Substitutions in a nanobody designed against a Bacillota flavodoxin-like domain-containing protein

Target, a flavodoxin-like domain-containing protein from Bacillota: MKIEILYTKKSKHIKPVAEAMARWVKTYAKSIDDFDDCNCIDLLIIGFDDSIWKDSQLENFIKHLNRHKVRNLALFNAFYINDHKMQNMIKLCQETDLPLMREQYSFKLTFKQLKEIDQNVIDGARLYVEDMVNLVRDYY

Starting nanobody (VHH): QLQLVESGGGLVQAGGSLRLSCTASGSFRFMGWFRQGPGKEREFVAVIRVDTGFTLYVDSVKGRFTISRDNAKNTLYLQMNSLKSEDTAVYYCAANVNHNGFGSYWGKGTRVTVSS

Structure prediction before any mutation:
Amino acid sequence: MKIEILYTKKSKHIKPVAEAMARWVKTYAKSIDDFDDCNCIDLLIIGFDDSIWKDSQLENFIKHLNRHKVRNLALFNAFYINDHKMQNMIKLCQETDLPLMREQYSFKLTFKQLKEIDQNVIDGARLYVEDMVNLVRDYY
Amino acid sequence: QLQLVESGGGLVQAGGSLRLSCTASGSFRFMGWFRQGPGKEREFVAVIRVDTGFTLYVDSVKGRFTISRDNAKNTLYLQMNSLKSEDTAVYYCAANVNHNGFGSYWGKGTRVTVSS
């Protein structure tokens, strides 16, 4: 099974969560800027934050994903107030006809978590990535 | 209101067994067990995905603890075998409807004490 875990480079808080996911499934997290799509991917996981400015780079990256090389797509995000950006990305994936997994992982950043990510977030991320891997494995 | 009620805690000798139960009033996507030992932070123990039966355990309990669920009774179980003194903790039933990490719904806890 080929698993890729990506994060947006500007997201200070999403990178540690992406790295924690990668360790649990024994791969490496990388920035979307470093992504090489020359191989088929069974599960692509993309993490992003709920930034208040346009993220056309993430939107363009998603729009240009090759659905024939990405068999399953999963999203996770950190949000500060609400999860509207996640809902917009789900719409974008649906409009682009990408193979989006039914479930996403969203967590709210609290003031405490701006200094250190809560263990509840890390535990939830571990659950999410292993649940997604299990679903993909059972599909095959 | 969504409610989670734990039972089954107690005192047990090392190497012994205990079975914890959690009765839920409501529908949850994930249910699980967390524990908090003396002077320690609460830690993840085991979780089950209700609709698929997928389970996940912390490494320190793999092979010793088994999480299961009775769908008809909406009851979550934790079978704890080969108990060690480091398993001494208050055990919490927890649930998540989806999407925001764990910790949305918690029971009041049941104490497990493992003596030497």

The site is mainly a helical stretch of the target, from N120 to L135, where hydrophobic L127 lies among acidic D123, E130 and D131. Nearby are loop residue E103 and strand residues Y105 to F107. In the starting design, binder F30, V47, L56 and F102 surround target L127, binder F54 lies further along the helix, and binder R29 and R49 pair with acidic side chains. Each chain is numbered sequentially, without an antibody scheme. All structures and effects described here are computed predictions, untested by experiment.

Variant 1. Changing R to F at position 49 of the binder lowers predicted affinity relative to the starting design. R49 forms salt bridges with target E103 and D131, whereas the variant cannot be placed reliably. An uncharged ring is probably a poor partner for these carboxylates.

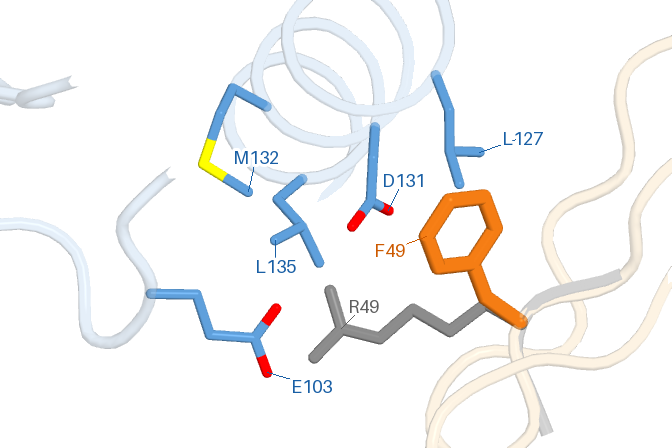
R to F at position 49, overlaid on the earlier pose near target E103, D131 and L135, with the old side chain gray, the new one orange and target residues blue. These views use one predicted model apiece and draw its polar contacts as dashes; some don't hold up in repeat predictions, and the text doesn't count them.

Variant 2. F to V at position 54 is predicted to be deleterious. F54 rests against target E130, D131 and N134; with valine, no dependable pose emerges. The short, branched side chain may cover too little of the helix.

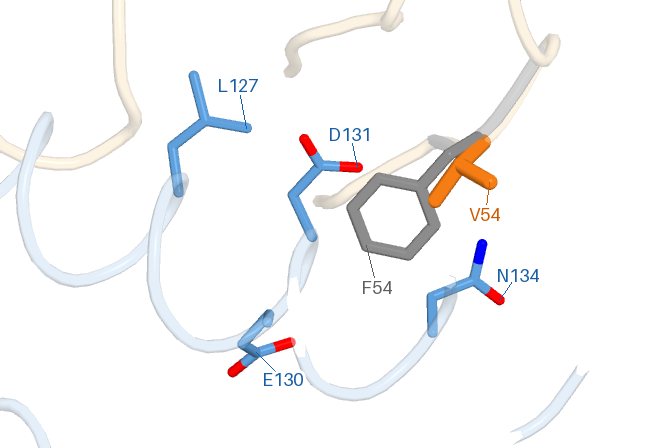
F to V at position 54, overlaid on the earlier pose beside target L127, E130, D131 and N134.

Variant 3. With R to K at position 49 and F to Y at position 54, predicted affinity falls. The binding geometry becomes uncertain, although charge and aromaticity are conserved. Lysine may bridge target E103 and D131 less well than arginine's broad guanidinium group, or the added hydroxyl may fit poorly.

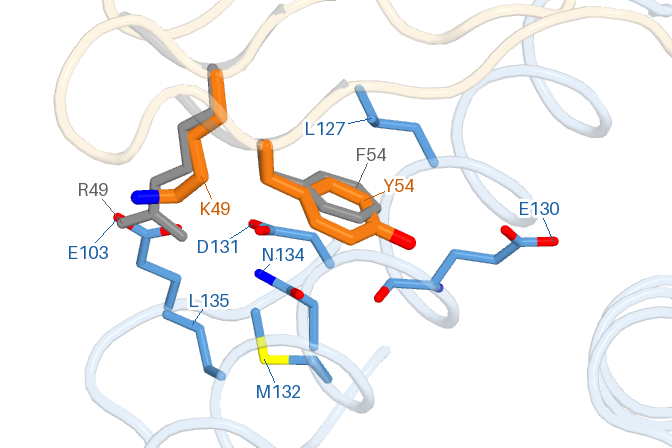
R to K at position 49 and F to Y at position 54, on the earlier pose near target E103, E130, D131 and N134.

Variant 4. Combining R to Y at position 49 with F to N at position 54 reduces predicted affinity. The charge facing target E103 and D131 and the ring at 54 are removed together, and the pose is unresolved. Either loss could be responsible.

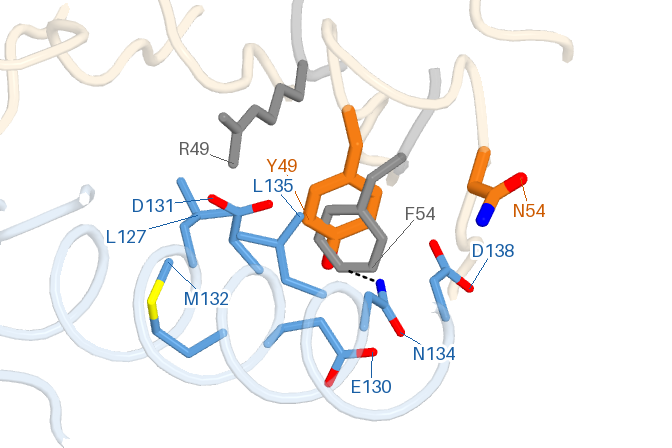
R to Y at position 49 and F to N at position 54, with target E130, D131, N134 and L135.

Variant 5. L to D at position 56, together with N to H at position 98, is predicted to be deleterious. L56 touches target L127 and E130, while N98 has no consistent partner. The variant has no reliable placement. Aspartate might be repelled by E130, but its effect is not isolated. The starting design remains the running best.

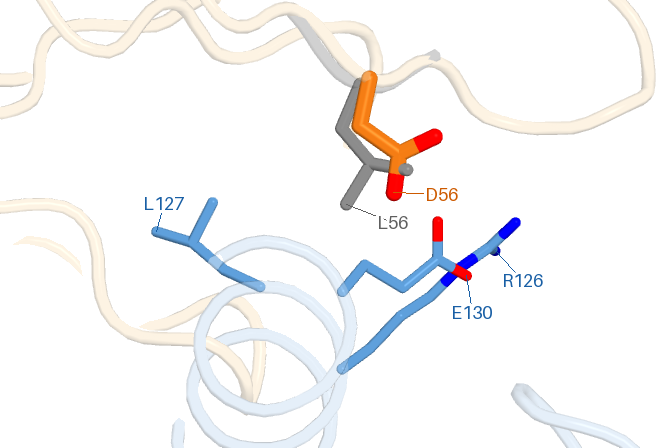
L to D at position 56, overlaid on the earlier pose near target R126, L127 and E130.

Variant 6. With F to S at position 28 and G to R at position 101, predicted affinity rises sharply. Position 28 has no stable target contact before or after; G101 grazes target Y105 and N120, and R101 finds no lasting partner. Elsewhere, binder N100 gains packing against target Y105 and binder F102 against D123, while binder F30 loses D131. The loops may settle differently, but contacts at the substituted positions do not explain the gain. Both substitutions are carried forward.

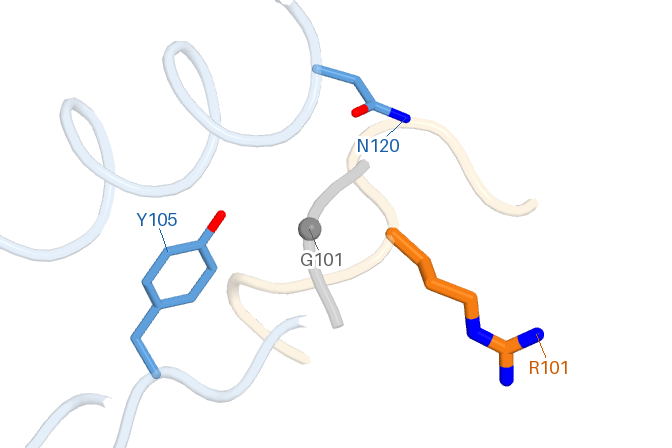
G to R at position 101, with target Y105 and N120.

Variant 7. R to H at position 29 is predicted to be strongly deleterious against the new running best. R29 makes a salt bridge with target E103, and the histidine variant lacks a trustworthy pose. Shorter and mostly neutral, histidine probably cannot sustain that pairing.

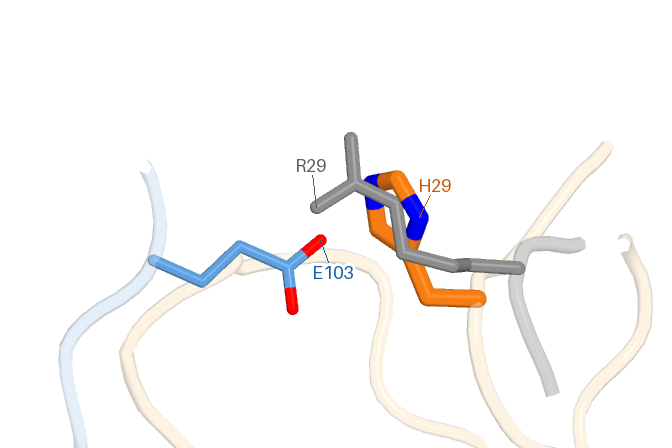
R to H at position 29, with target E103.

Variant 8. R to W at position 49 causes a large fall in predicted affinity. Here R49 pairs with target E103 and D131 and also packs against D131; with tryptophan, the complex is poorly defined. As with phenylalanine, aromatic surface seems unable to replace arginine's interactions.

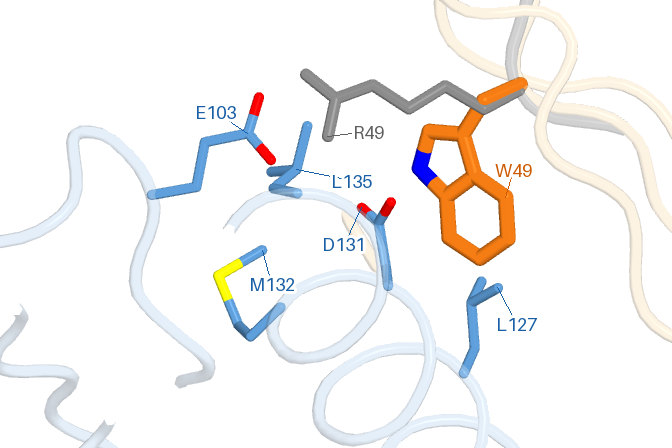
R to W at position 49, overlaid on the earlier pose near target E103, D131, M132 and L135.

Variant 9. On changing N to G at position 100, predicted affinity falls steeply. N100 lies against target Y105 and hydrogen-bonds to the backbone of S106. The glycine variant cannot be positioned with confidence, possibly because removing the side chain releases the loop from this strand.

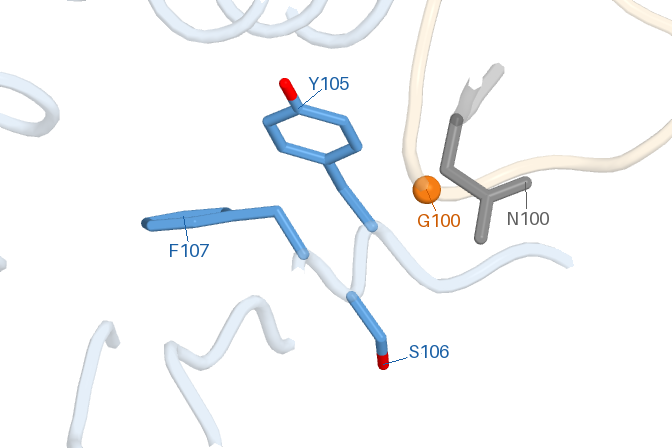
N to G at position 100, with target Y105, S106 and F107.

Variant 10. V to D at position 97 with R to L at position 101 is predicted to be strongly beneficial. Neither residue at 97 engages the target steadily, but L101, unlike R101, packs against target D123, G124 and L127. Leucine plausibly fills the space that glycine leaves on the helix, although D97 may contribute indirectly. Binder F54 gains contact with target L127, and binder H99 with D131; binder L56, N100 and F102 lose packing against E130, Y105 and D123, respectively. Both substitutions join the running best.

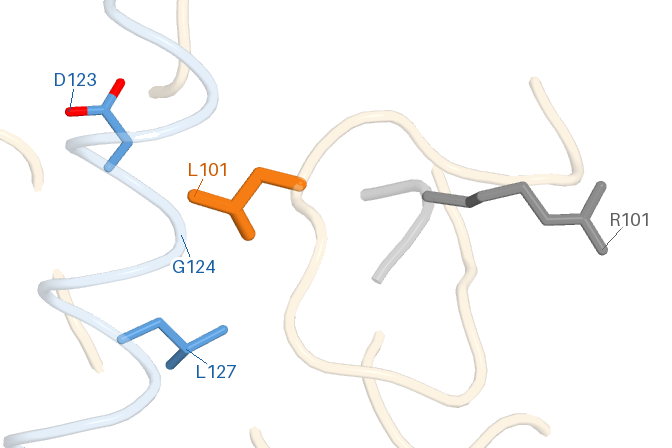
R to L at position 101, with the earlier binder overlaid on the variant's pose beside target D123, G124 and L127.

Variant 11. Pairing R to H at position 49 with N to S at position 100 greatly lowers predicted affinity. The original residues supply salt bridges to target E103 and D131 and the hydrogen bond to S106. No clear binding mode is found for the variant. Both replacements may be too short, though their effects cannot be separated.

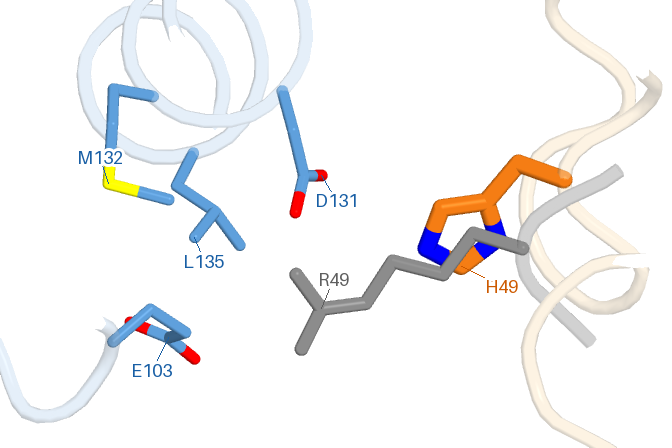
R to H at position 49, with target E103, D131, M132 and L135.

Variant 12. F to N at position 102 raises predicted affinity. F102 leans against target N120, whereas N102 hydrogen-bonds to it, suggesting that an amide better suits this polar end of the helix. Binder R29 also gains packing against target E103, while binder L101 loses contact with L127. The substitution is kept.

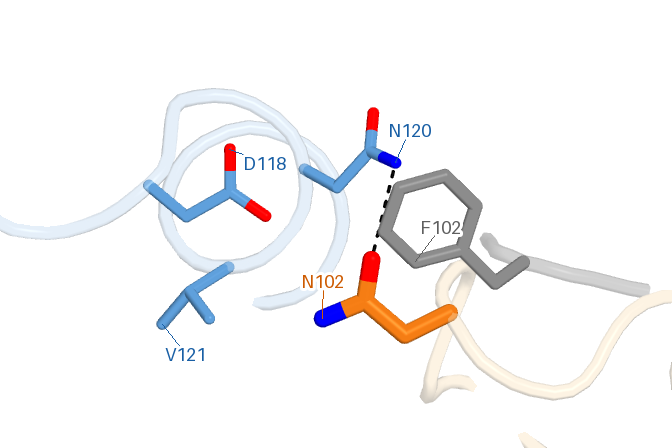
F to N at position 102, with target D118, N120 and V121.

Variant 13. F to G at position 54 plus L to I at position 56 is predicted to be highly deleterious. F54 covers target L127, E130, D131 and N134, while G54 holds no steady contact. Position 56 moves from target R126 and L127 to L127, E130 and D131 as the pose shifts. Binder E41 now pairs with target R126, and binder R42 with D123 and N120, but binder R29, F30 and F44 lose packing against E103, L127 and D123, respectively. The new polar contacts apparently do not compensate.

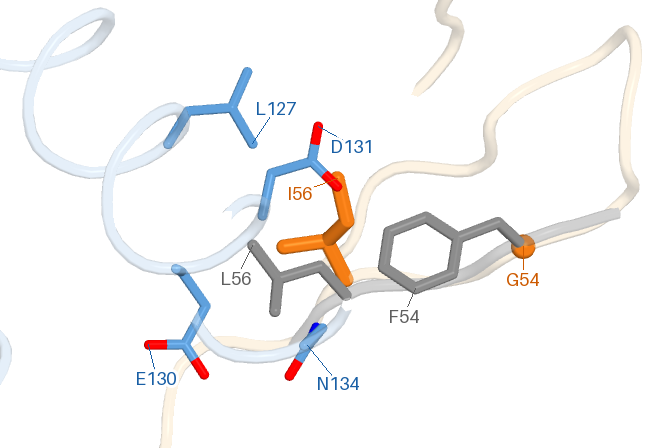
F to G at position 54 and L to I at position 56, with the earlier binder overlaid on the variant's pose near target L127, E130, D131 and N134.

Variant 14. With F to S at position 54, predicted affinity falls sharply. Serine only brushes target D131 and N134, where the ring spans L127 to N134. Binder L56 reaches target W24 and binder N102 hydrogen-bonds to D118, but binder D59 loses its salt bridge to R126, and binder R29 and H99 no longer pack against E103. The ring thus appears to help seat the wider interface.

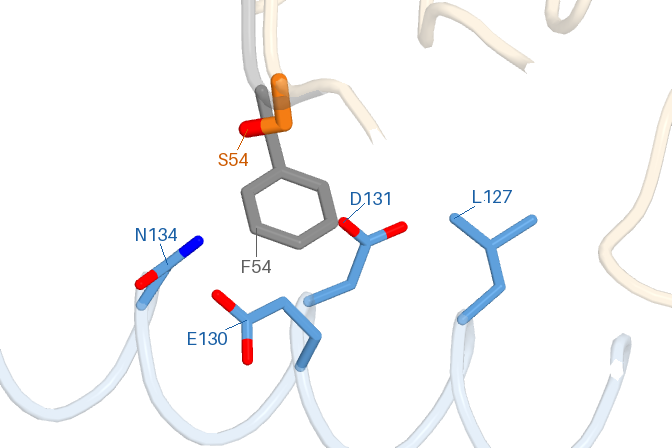
F to S at position 54, with target L127, E130, D131 and N134.

Variant 15. N to I at position 100 is predicted to be strongly deleterious. N100 hydrogen-bonds to the target backbone at S106, whereas the variant's placement is uncertain. Isoleucine, like glycine, lacks a polar side chain, which suggests that bulk alone is insufficient here.

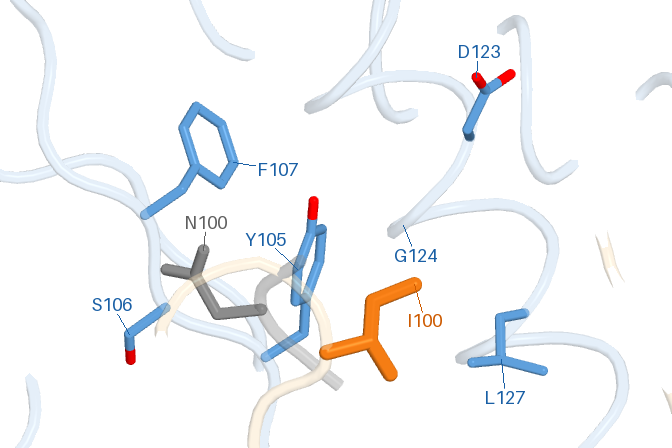
N to I at position 100, with target Y105, S106, F107 and L127.

The best design overall is variant 12, whose predicted affinity is far above that of the start. It carries F to S at position 28, V to D at position 97, G to L at position 101 and F to N at position 102.

Final sequence: QLQLVESGGGLVQAGGSLRLSCTASGSSRFMGWFRQGPGKEREFVAVIRVDTGFTLYVDSVKGRFTISRDNAKNTLYLQMNSLKSEDTAVYYCAANDNHNLNGSYWGKGTRVTVSS

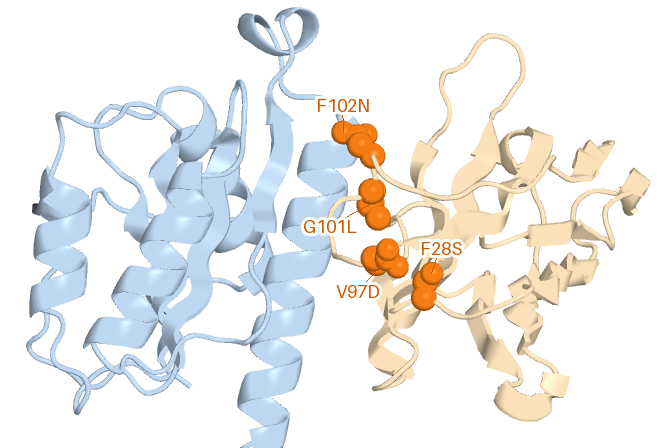
The whole final complex, with the target pale blue, the binder pale orange and side chains that differ from the start as orange spheres.

The predictions favor a binder that covers the target helix with nonpolar side chains and matches the charges around it. Binder F30, V47, F54 and L56 enclose target L127, with phenylalanine preferred at 54. Arginines at 29 and 49 meet target E103, and R49 also pairs with D131. Binder F44 against target D123, D59 paired with R126, and H99 among E103, Y105, L127, Y128 and D131 add support, although none is varied. In the binder's third hypervariable loop, the predictions favor asparagine at 100 for the target S106 backbone, asparagine at 102 for target N120, and probably leucine at 101 over target G124. They argue against aromatic replacements for R49, histidine at 29, small side chains at 54, and glycine or isoleucine at 100. Lysine at 49, tyrosine at 54 and aspartate at 56 are also suspect, but are seen only alongside other substitutions.